Designing a nanobody against a bacterial thioredoxin-like protein

The surface covered by the nanobody in this study was made of two loops and parts of the neighbouring helices. It offered a nonpolar patch of leucine and methionine, exposed backbone available for hydrogen bonding, and several positively charged lysines. It belonged to the target, a bacterial thioredoxin-like fold domain-containing protein.

Target sequence: MKIQVLGTGCAKCEKLAEHAHQAVERAGLTDAAVEKVKDLKEIMAFGVMKTPALAVDGEVKISGRVPEVEEIVDILKGIRQA

Starting nanobody (VHH): QVQLQESGGGLVQAGGSLRLSCAASGRTDSIDFIGWFRQAPGKEREFVATVLIITNTAVYADFVKGRFTLSRDNAKNMVYLQMNSLKPEDTAVYYCGALDTRYFSTYPRDWNYWGQGTQVTVSS

Here is the predicted structure of the unmutated complex.
Amino acid sequence: MKIQVLGTGCAKCEKLAEHAHQAVERAGLTDAAVEKVKDLKEIMAFGVMKTPALAVDGEVKISGRVPEVEEIVDILKGIRQA
Amino acid sequence: QVQLQESGGGLVQAGGSLRLSCAASGRTDSIDFIGWFRQAPGKEREFVATVLIITNTAVYADFVKGRFTLSRDNAKNMVYLQMNSLKPEDTAVYYCGALDTRYFSTYPRDWNYWGQGTQVTVSS
């Protein structure tokens, strides 16, 4: 499971990365990786209209806001159970 | 305060080319993105292209399909949009915009500064 934090180096982008790391830890997903995508061309290729954004395995889940850790936990658990 | 002035619009036949210019002045050192939007009659303003200043990286809306190229002349504080293979559906008022935050957005309401626009008309 690969979690992508999409952003061009902004304060909210860093906060989203912090929340994503905490969500992975809280969900017990020790094999999940959080990575930052900062290149604007790569970000656009995800189909993102607004940063910061969160994607899981290349699929955008949240755009234009920083969700609470528990919301991210719910998203990650939903994917794992599917 | 940032001021933007567009130029280079006009009437052109389908298949033709135009180069739009945007001159930026004022406190331009705070600008993270400069870009182009367009608005056709009866439609909402839509994203065309932008450049992220710090990386000089240009990105384009899907409908551009390689027909437009965005470039900069840093010494003159100029941004250009080279528009090739123009189609009648490219007819619109083209606006230069500037965004003074690192939060990328294609939504016009998130952009802080605008020029007055330049008309591009493509005849069939």
């Amino acid at each position: 499971m690969k979690i992508q934090v999409l952003g061009t180096g902004c304060a909210k982008c860093e906060k989203l990365a912090e929340h994503a790391h905490q969500a992975v830890e809280r969900a017990g997903l020790t094999d999940a990786a959080v990575e930052k995508v900062k290149d604007l061309k790569e970000i656009m290729a995800f189909g993102v209209m607004k940063t910061p954004a969160l994607a899981v395995d290349g699929e955008v889940k949240i755009s234009g806001r920083v969700p609470e850790v528990e919301e991210i936990v719910d998203i990650l658990k939903g994917i794992r159970q599917a | 305060q940032v001021q933007l002035q567009e130029s280079g619009g006009g009437l052109v036949q389908a298949g033709g080319s135009l180069r739009l210019s945007c001159a930026a002045s004022g406190r331009t050192d705070s600008i993270d993105f400069i870009g182009w939007f367009r608005q056709a009659p009866g439609k909402e303003r839509e994203f065309v292209a932008t450049v992220l200043i710090i990386t000089n990286t240009a990105v384009y809306a899907d409908f551009v399909k390689g027909r437009f190229t965005l470039s900069r002349d840093n010494a003159k504080n100029m941004v250009y949009l080279q528009m090739n293979s123009l189609k009648p559906e490219d007819t619109a008022v083209y606006y230069c915009g500037a965004l003074d935050t690192r939060y990328f957005s294609t939504y016009p309401r998130d952009w802080n500064y605008w020029g007055q626009g330049t008309q591009v008309t493509v005849s069939s």

On the target, T8, G9 and C10 lay in one loop and M49, K50 and T51 in another, while K12, L40, K41 and M44 lay in helices. The binder met them with its three variable loops, CDR1, CDR2 and CDR3. Each trial made one or two substitutions in the binder and was compared with the reference, meaning the best design up to that point. All structures were predicted by computer, and all outcomes were calculated from their interfaces rather than measured.

Trial 1 made the substitution T28I in CDR1, where the threonine had no consistent contact with the target. Computed binding stayed about the same, and the starting design remained the reference. The isoleucine found no lasting partner either, so its greater hydrophobicity probably had nothing to act on.

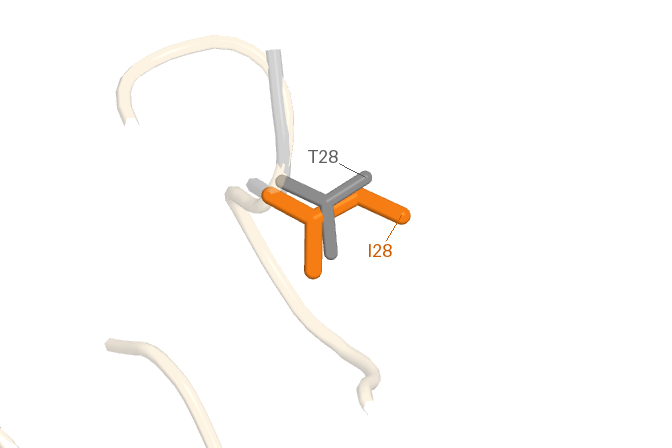
T28I is shown with no target residue near enough to draw; in the close-ups, old side chains are gray, new ones orange and target residues blue. The close-ups each come from a single predicted structure, whose polar contacts are dashed; the description keeps to bonds found in a majority of the models.

Trial 2 combined V59E in CDR2 with R102N in CDR3. The valine had rested against target L40, K41 and M44, and the arginine's backbone had hydrogen-bonded to target T8. Computed binding went down sharply. The variant could not be placed on the target with confidence, so its contacts were unknown. A carboxylate beside leucine and methionine may have been costly to bury, but the loss of the arginine could also have mattered.

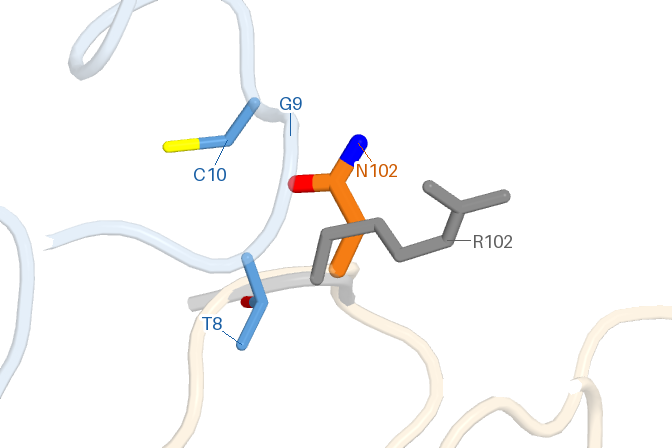
R102N is laid onto the reference pose beside target T8, G9 and C10.

Trial 3 paired A58E in CDR2 with F104K in CDR3. The alanine had only grazed target K41. The phenylalanine had packed against target L40, M44 and T51, and its backbone had hydrogen-bonded to that threonine. The pair was predicted to impair binding severely, and no reliable complex emerged. Replacing a ring in a nonpolar patch with a charged chain seemed the likelier cause, although the two effects were not separated.

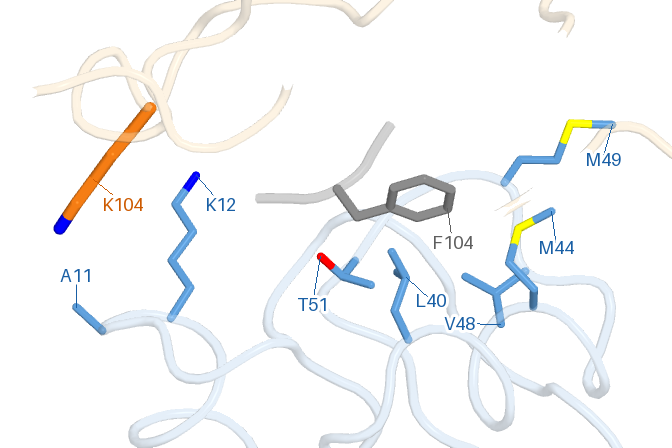
F104K is superimposed on the reference pose, with target L40, M44 and T51 among the residues drawn.

In trial 4, F33L in CDR1 accompanied T106F in CDR3. The phenylalanine had touched target L40, while the threonine had hydrogen-bonded to the backbone of target M49 through both its own backbone and its side chain. Computed binding fell a long way, leaving no trustworthy arrangement to inspect. Leucine may have reached less far than the ring it replaced, or the new ring at position 106 may have been too bulky to allow the backbones to pair.

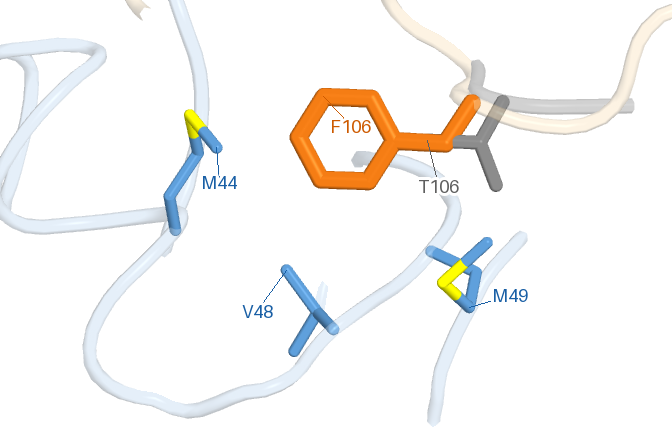
T106F appears with target M44, V48 and M49.

Trial 5 introduced L52F in CDR2 together with F104Y. The leucine had lain against target T8, and the phenylalanine against target L40, M44 and T51. Computed binding went down. Both new residues nevertheless kept those partners, and the backbone hydrogen bonds to target T51 survived, so the contacts did not explain the loss. Extra bulk at position 52 and a hydroxyl in the nonpolar patch were both possible causes.

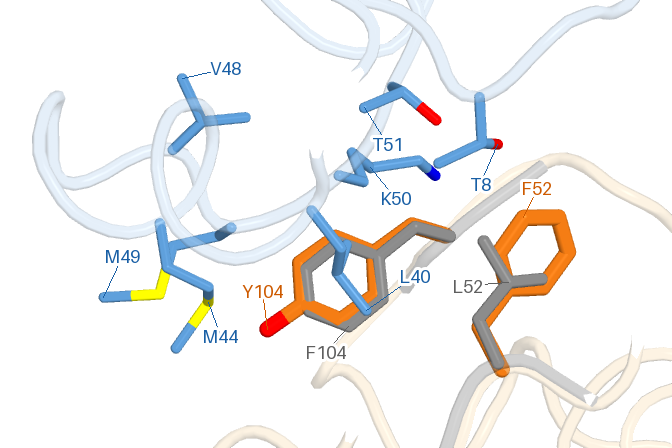
F104Y and L52F are shown with target residues including T8, L40, M44 and T51.

Trial 6 tested V59M with F104R, replacing two side chains that had both leaned on target L40 and M44. A large drop in computed binding followed, and the binder's position became uncertain. As with lysine in trial 3, a positive charge at position 104 probably suited the nonpolar patch poorly, though the longer methionine may have contributed.

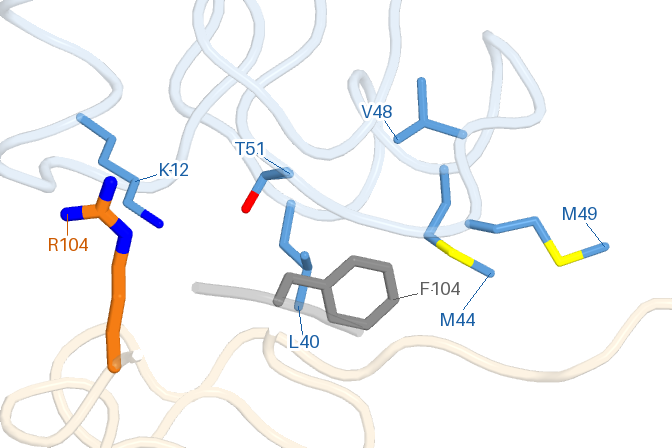
F104R is overlaid on the reference pose near target K12, L40, M44, V48, M49 and T51.

Trial 7 made A58Y alone, at the alanine that brushed target K41. Predicted binding was essentially unchanged, and the substitution was not kept. Despite its size, the tyrosine made only the same marginal contact, which suggested that this side chain pointed away from the interface.

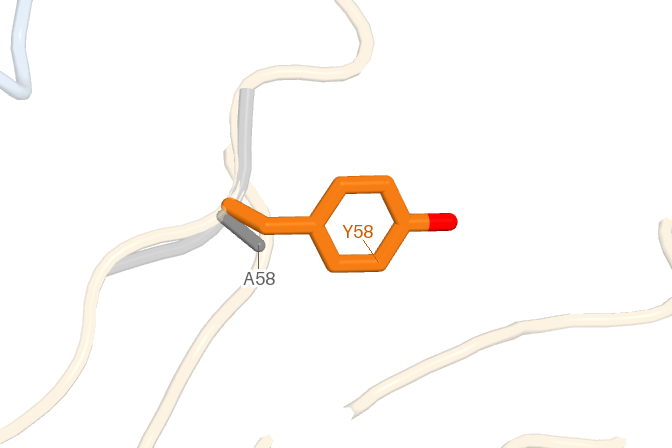
A58Y is shown with no target residue within drawing distance.

Trial 8 brought together Y107H and D110T in CDR3. The tyrosine had covered target M49 and K50, and the aspartate had formed a salt bridge with that same lysine. These substitutions were predicted to impair binding greatly, and the model gave no dependable placement. Threonine cannot supply a negative charge, and histidine offers a smaller, more polar ring, so either could have loosened the hold on this loop.

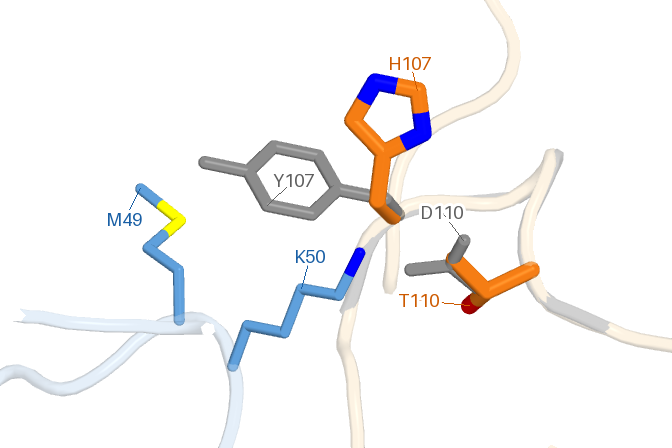
Y107H and D110T are laid onto the reference pose next to target M49 and K50.

Trial 9 made Y103E in CDR3, where the tyrosine had packed against target C10 and K12. Computed binding went up, and this variant became the reference. The glutamate kept both contacts and added a salt bridge to target K12, while binder S105 came to rest against target K50. Charge pairing was the likely reason for the gain: the carbon atoms of a glutamate side chain can still pack while its carboxylate meets the lysine's amino group.

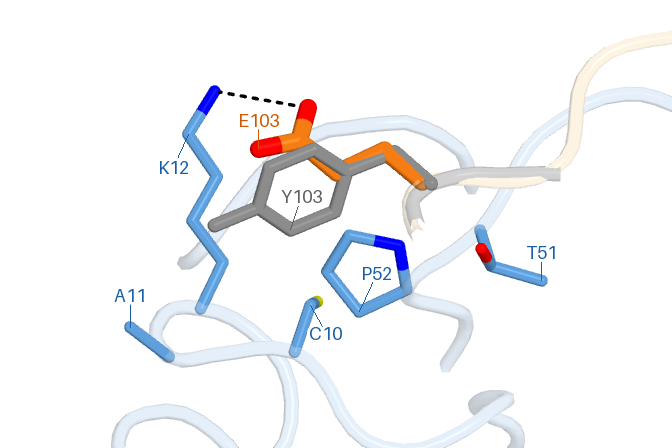
Y103E is shown with target C10, A11, K12, T51 and P52.

Trial 10 added R102Y to the new reference, in which the arginine touched target C10 and hydrogen-bonded through its backbone to target T8. The substitution was predicted to impair binding. The tyrosine kept the hydrogen bond and spread across target T8, G9 and C10, but binder L52 lost its contact with target T8. The ring may have displaced its neighbour, a reminder that broader contact at one residue need not help the whole interface.

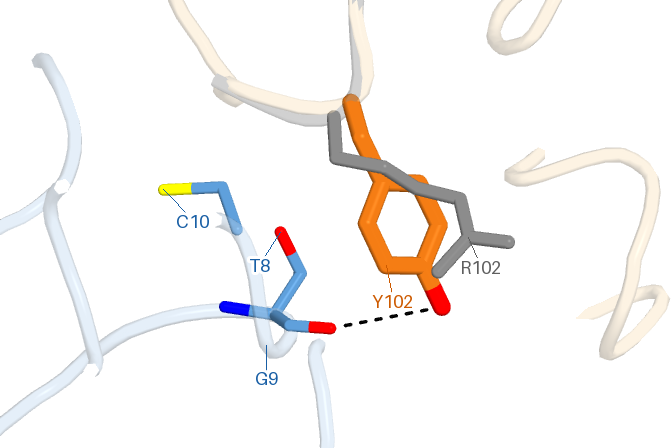
R102Y appears beside target T8, G9 and C10.

Trial 11 exchanged two aromatic residues through F104W and Y107F. The phenylalanine had sat on target L40, M44 and T51, and the tyrosine on target M49 and K50. Computed binding went down steeply, with no convincing pose for the variant. Tryptophan may have been too large for its site, but this trial alone could not rule out a role for the missing tyrosine hydroxyl.

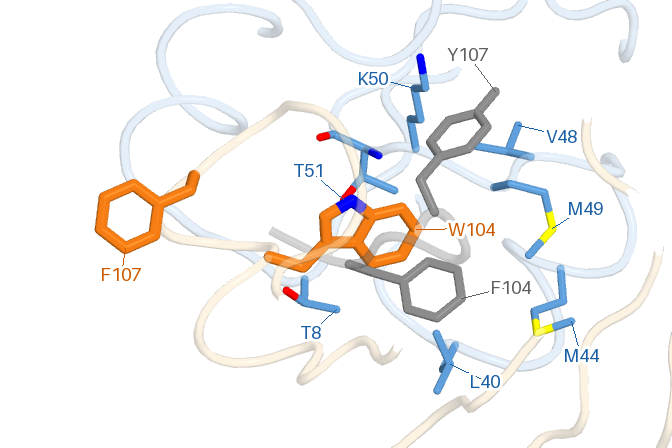
F104W and Y107F are drawn with target residues including L40, M44, M49, K50 and T51.

Trial 12 made A58T, again at the alanine on the fringe of target K41. Computed binding held about level, and the reference was retained. The threonine scarcely reached the lysine, and a new contact between binder R102 and target G9 brought no evident benefit. Like the tyrosine tried earlier, it suggested that position 58 contributed little.

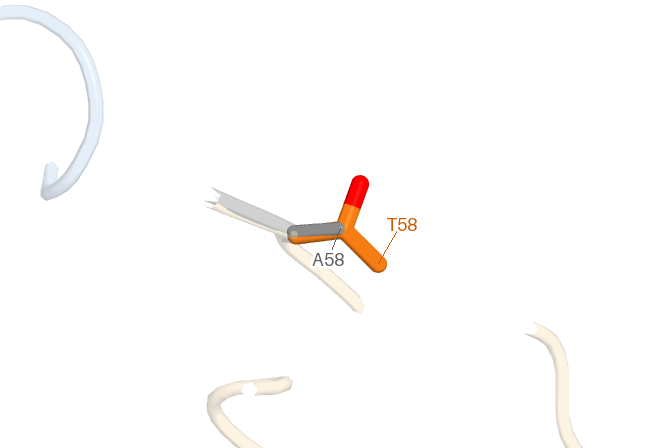
A58T is shown without target residues, as none lies close enough.

In trial 13, S105G removed the small CDR3 side chain that lay against target K50. This single substitution was predicted to impair binding severely, and the binder could no longer be positioned reliably. Besides giving up side-chain packing, glycine makes a backbone more flexible. That may have been especially costly between binder residues 104 and 106, whose backbones both paired with the target's.

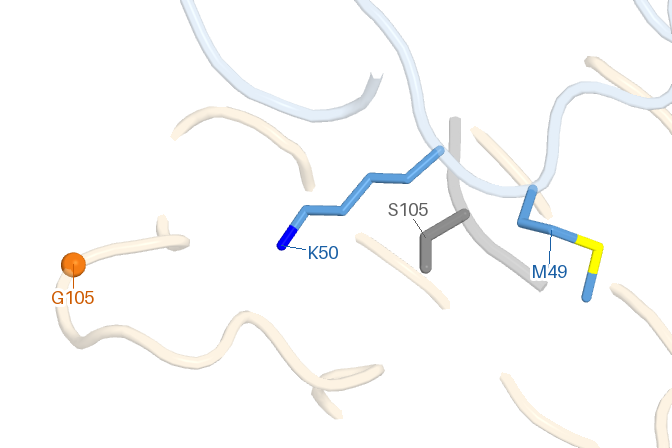
S105G is superimposed on the reference pose beside target M49 and K50.

Trial 14 combined V59Q with T106I. The valine had contacted target L40, K41 and M44, and the threonine had hydrogen-bonded to the backbone of target M49. Computed binding dropped far below that of the reference. Glutamine kept the valine's partners, while isoleucine kept the backbone pairing and traded the side-chain hydrogen bond for packing against target M49. Binder F47 gained contact with target M44, but binder T57 and F104 stopped packing against target K41 and T51, respectively. A longer, polar residue at position 59 may have shifted the interface, although the isoleucine could have shared responsibility.

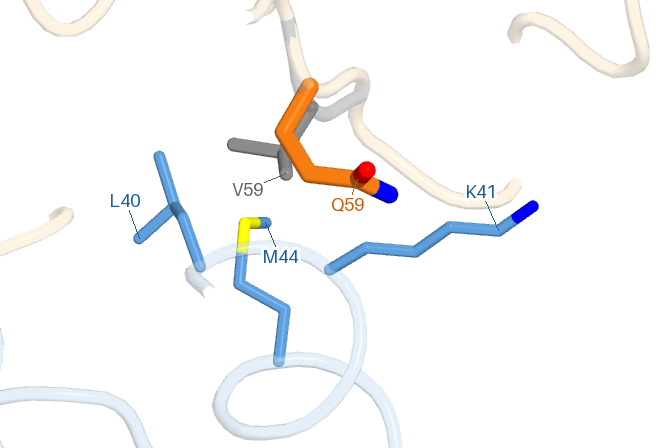
V59Q appears with target L40, K41 and M44.

Trial 15 made Y107F by itself, at the tyrosine lying over target M49 and K50. There was no appreciable change in computed binding, so the tyrosine stayed. Phenylalanine made the same contacts, implying that the hydroxyl was dispensable. Because trial 11 had used the same reference, this pointed to F104W as the main source of that earlier loss.

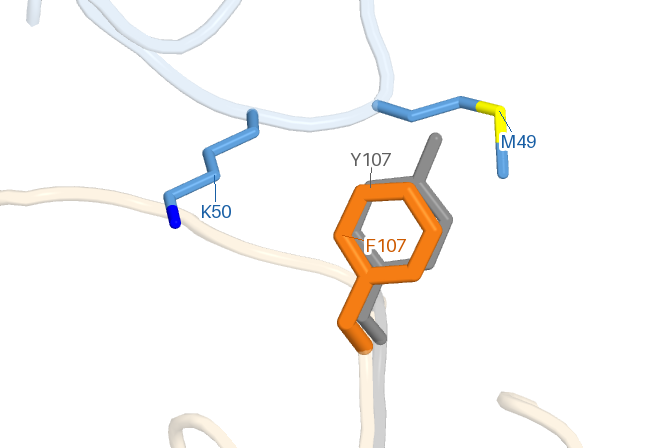
Y107F is shown against target M49 and K50.

Trial 16 paired L52E with T106V. The leucine had touched target T8, and the threonine had bonded to the backbone of target M49. Together they were predicted to improve binding, and both joined Y103E in the reference. Glutamate still packed against target T8. Valine gave up the hydroxyl's hydrogen bond but preserved the backbone pairing and packed against target M44 and M49. Elsewhere, binder R102 gained contact with target G9, and binder F104 lost its packing against target T51 while keeping its hydrogen bonds. Valine is a nonpolar near match for threonine in shape, which plausibly suited the methionines, and glutamate may have complemented the lysine-rich surface. Neither substitution was tested alone, so neither could be given the credit.

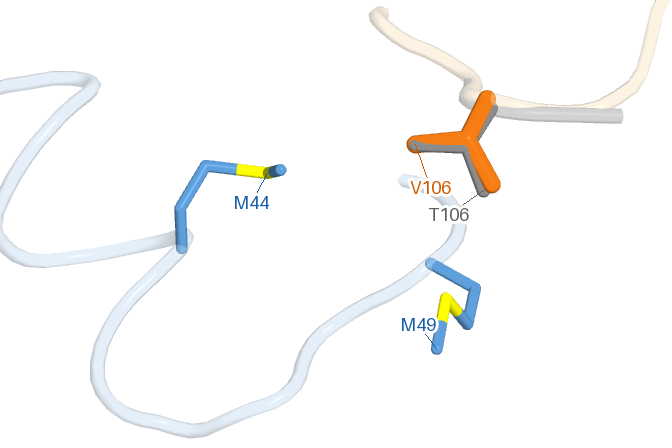
T106V is drawn with target M44 and M49.

Trial 17 introduced V59P and S105V. The original valine had met target L40, K41 and M44, and the serine had met target K50. Computed binding went down by a wide margin. The new residues kept those partners, and only the contact between binder V106 and target M44 disappeared, which hardly explained so large a loss. Proline and the branched valine both restrict backbone shape, so either may have strained its loop.

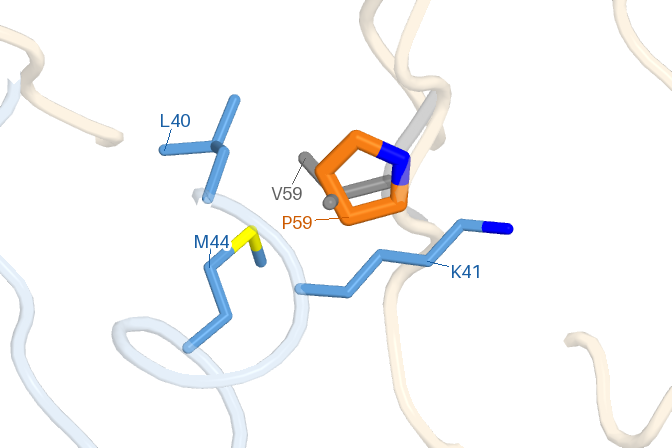
V59P is shown beside target L40, K41 and M44.

Trial 18 tested E103S with F104Y. The glutamate had packed against target C10 and K12 and formed a salt bridge with the latter, while the phenylalanine had rested on target L40 and M44. The pair was predicted to impair binding. Serine lost the salt bridge and only skimmed target C10 and T51. Tyrosine kept the existing contacts and added packing against target T51, but binder V106 parted from target M44. The missing charge pair was a likely cause, although F104Y had also been present in the loss in trial 5.

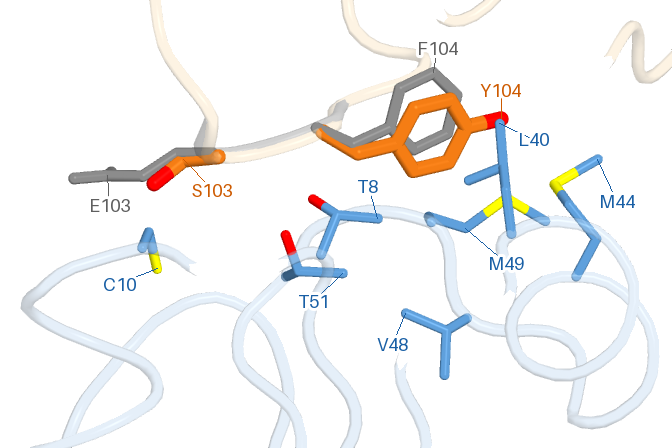
F104Y and E103S appear with target residues including C10, L40, M44 and T51.

The best design overall was the one from trial 16. It carried L52E, Y103E and T106V, and its computed binding was far above that of the starting nanobody, with a confidently predicted interface.

Final sequence: QVQLQESGGGLVQAGGSLRLSCAASGRTDSIDFIGWFRQAPGKEREFVATVEIITNTAVYADFVKGRFTLSRDNAKNMVYLQMNSLKPEDTAVYYCGALDTREFSVYPRDWNYWGQGTQVTVSS

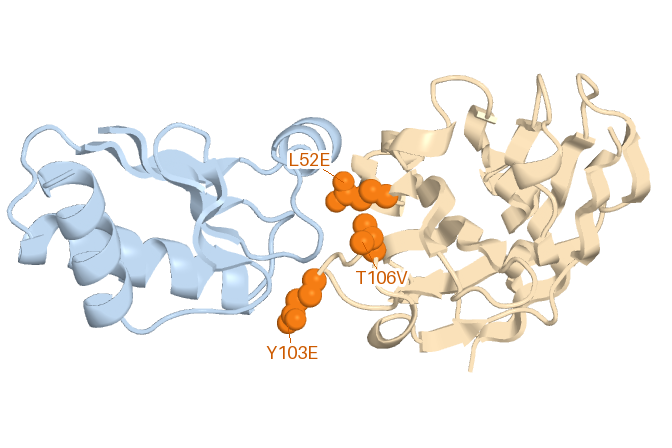
The whole final complex is shown with the target in pale blue, the binder in pale orange and the side chains that differ from the start as orange spheres.

Taken together, the predictions favored a binder with a closely fitted nonpolar centre. Phenylalanine at binder position 104 and valine at 59 covered target L40 and M44, flanked by binder F33 and T57. The backbones of binder residues 104 and 106 paired with target T51 and M49, with serine preferred between them. Around this centre, the favored design matched lysines with acids, binder E103 with target K12 and binder D110 with target K50, and the evidence was clearest for E103. Either tyrosine or phenylalanine served at binder position 107, arginine was preferred to tyrosine at 102, and a compact valine at 106 was favored in combination with glutamate at 52.

The predictions argued against glycine at binder position 105 and tryptophan at 104. They also disfavored every variant that put a charge or hydroxyl at 104, replaced the valine at 59, or placed a residue larger than valine at 106, although those substitutions were only tried in pairs. Substitutions at binder positions 28 and 58, which had little or no contact with the target, left computed binding about where it was.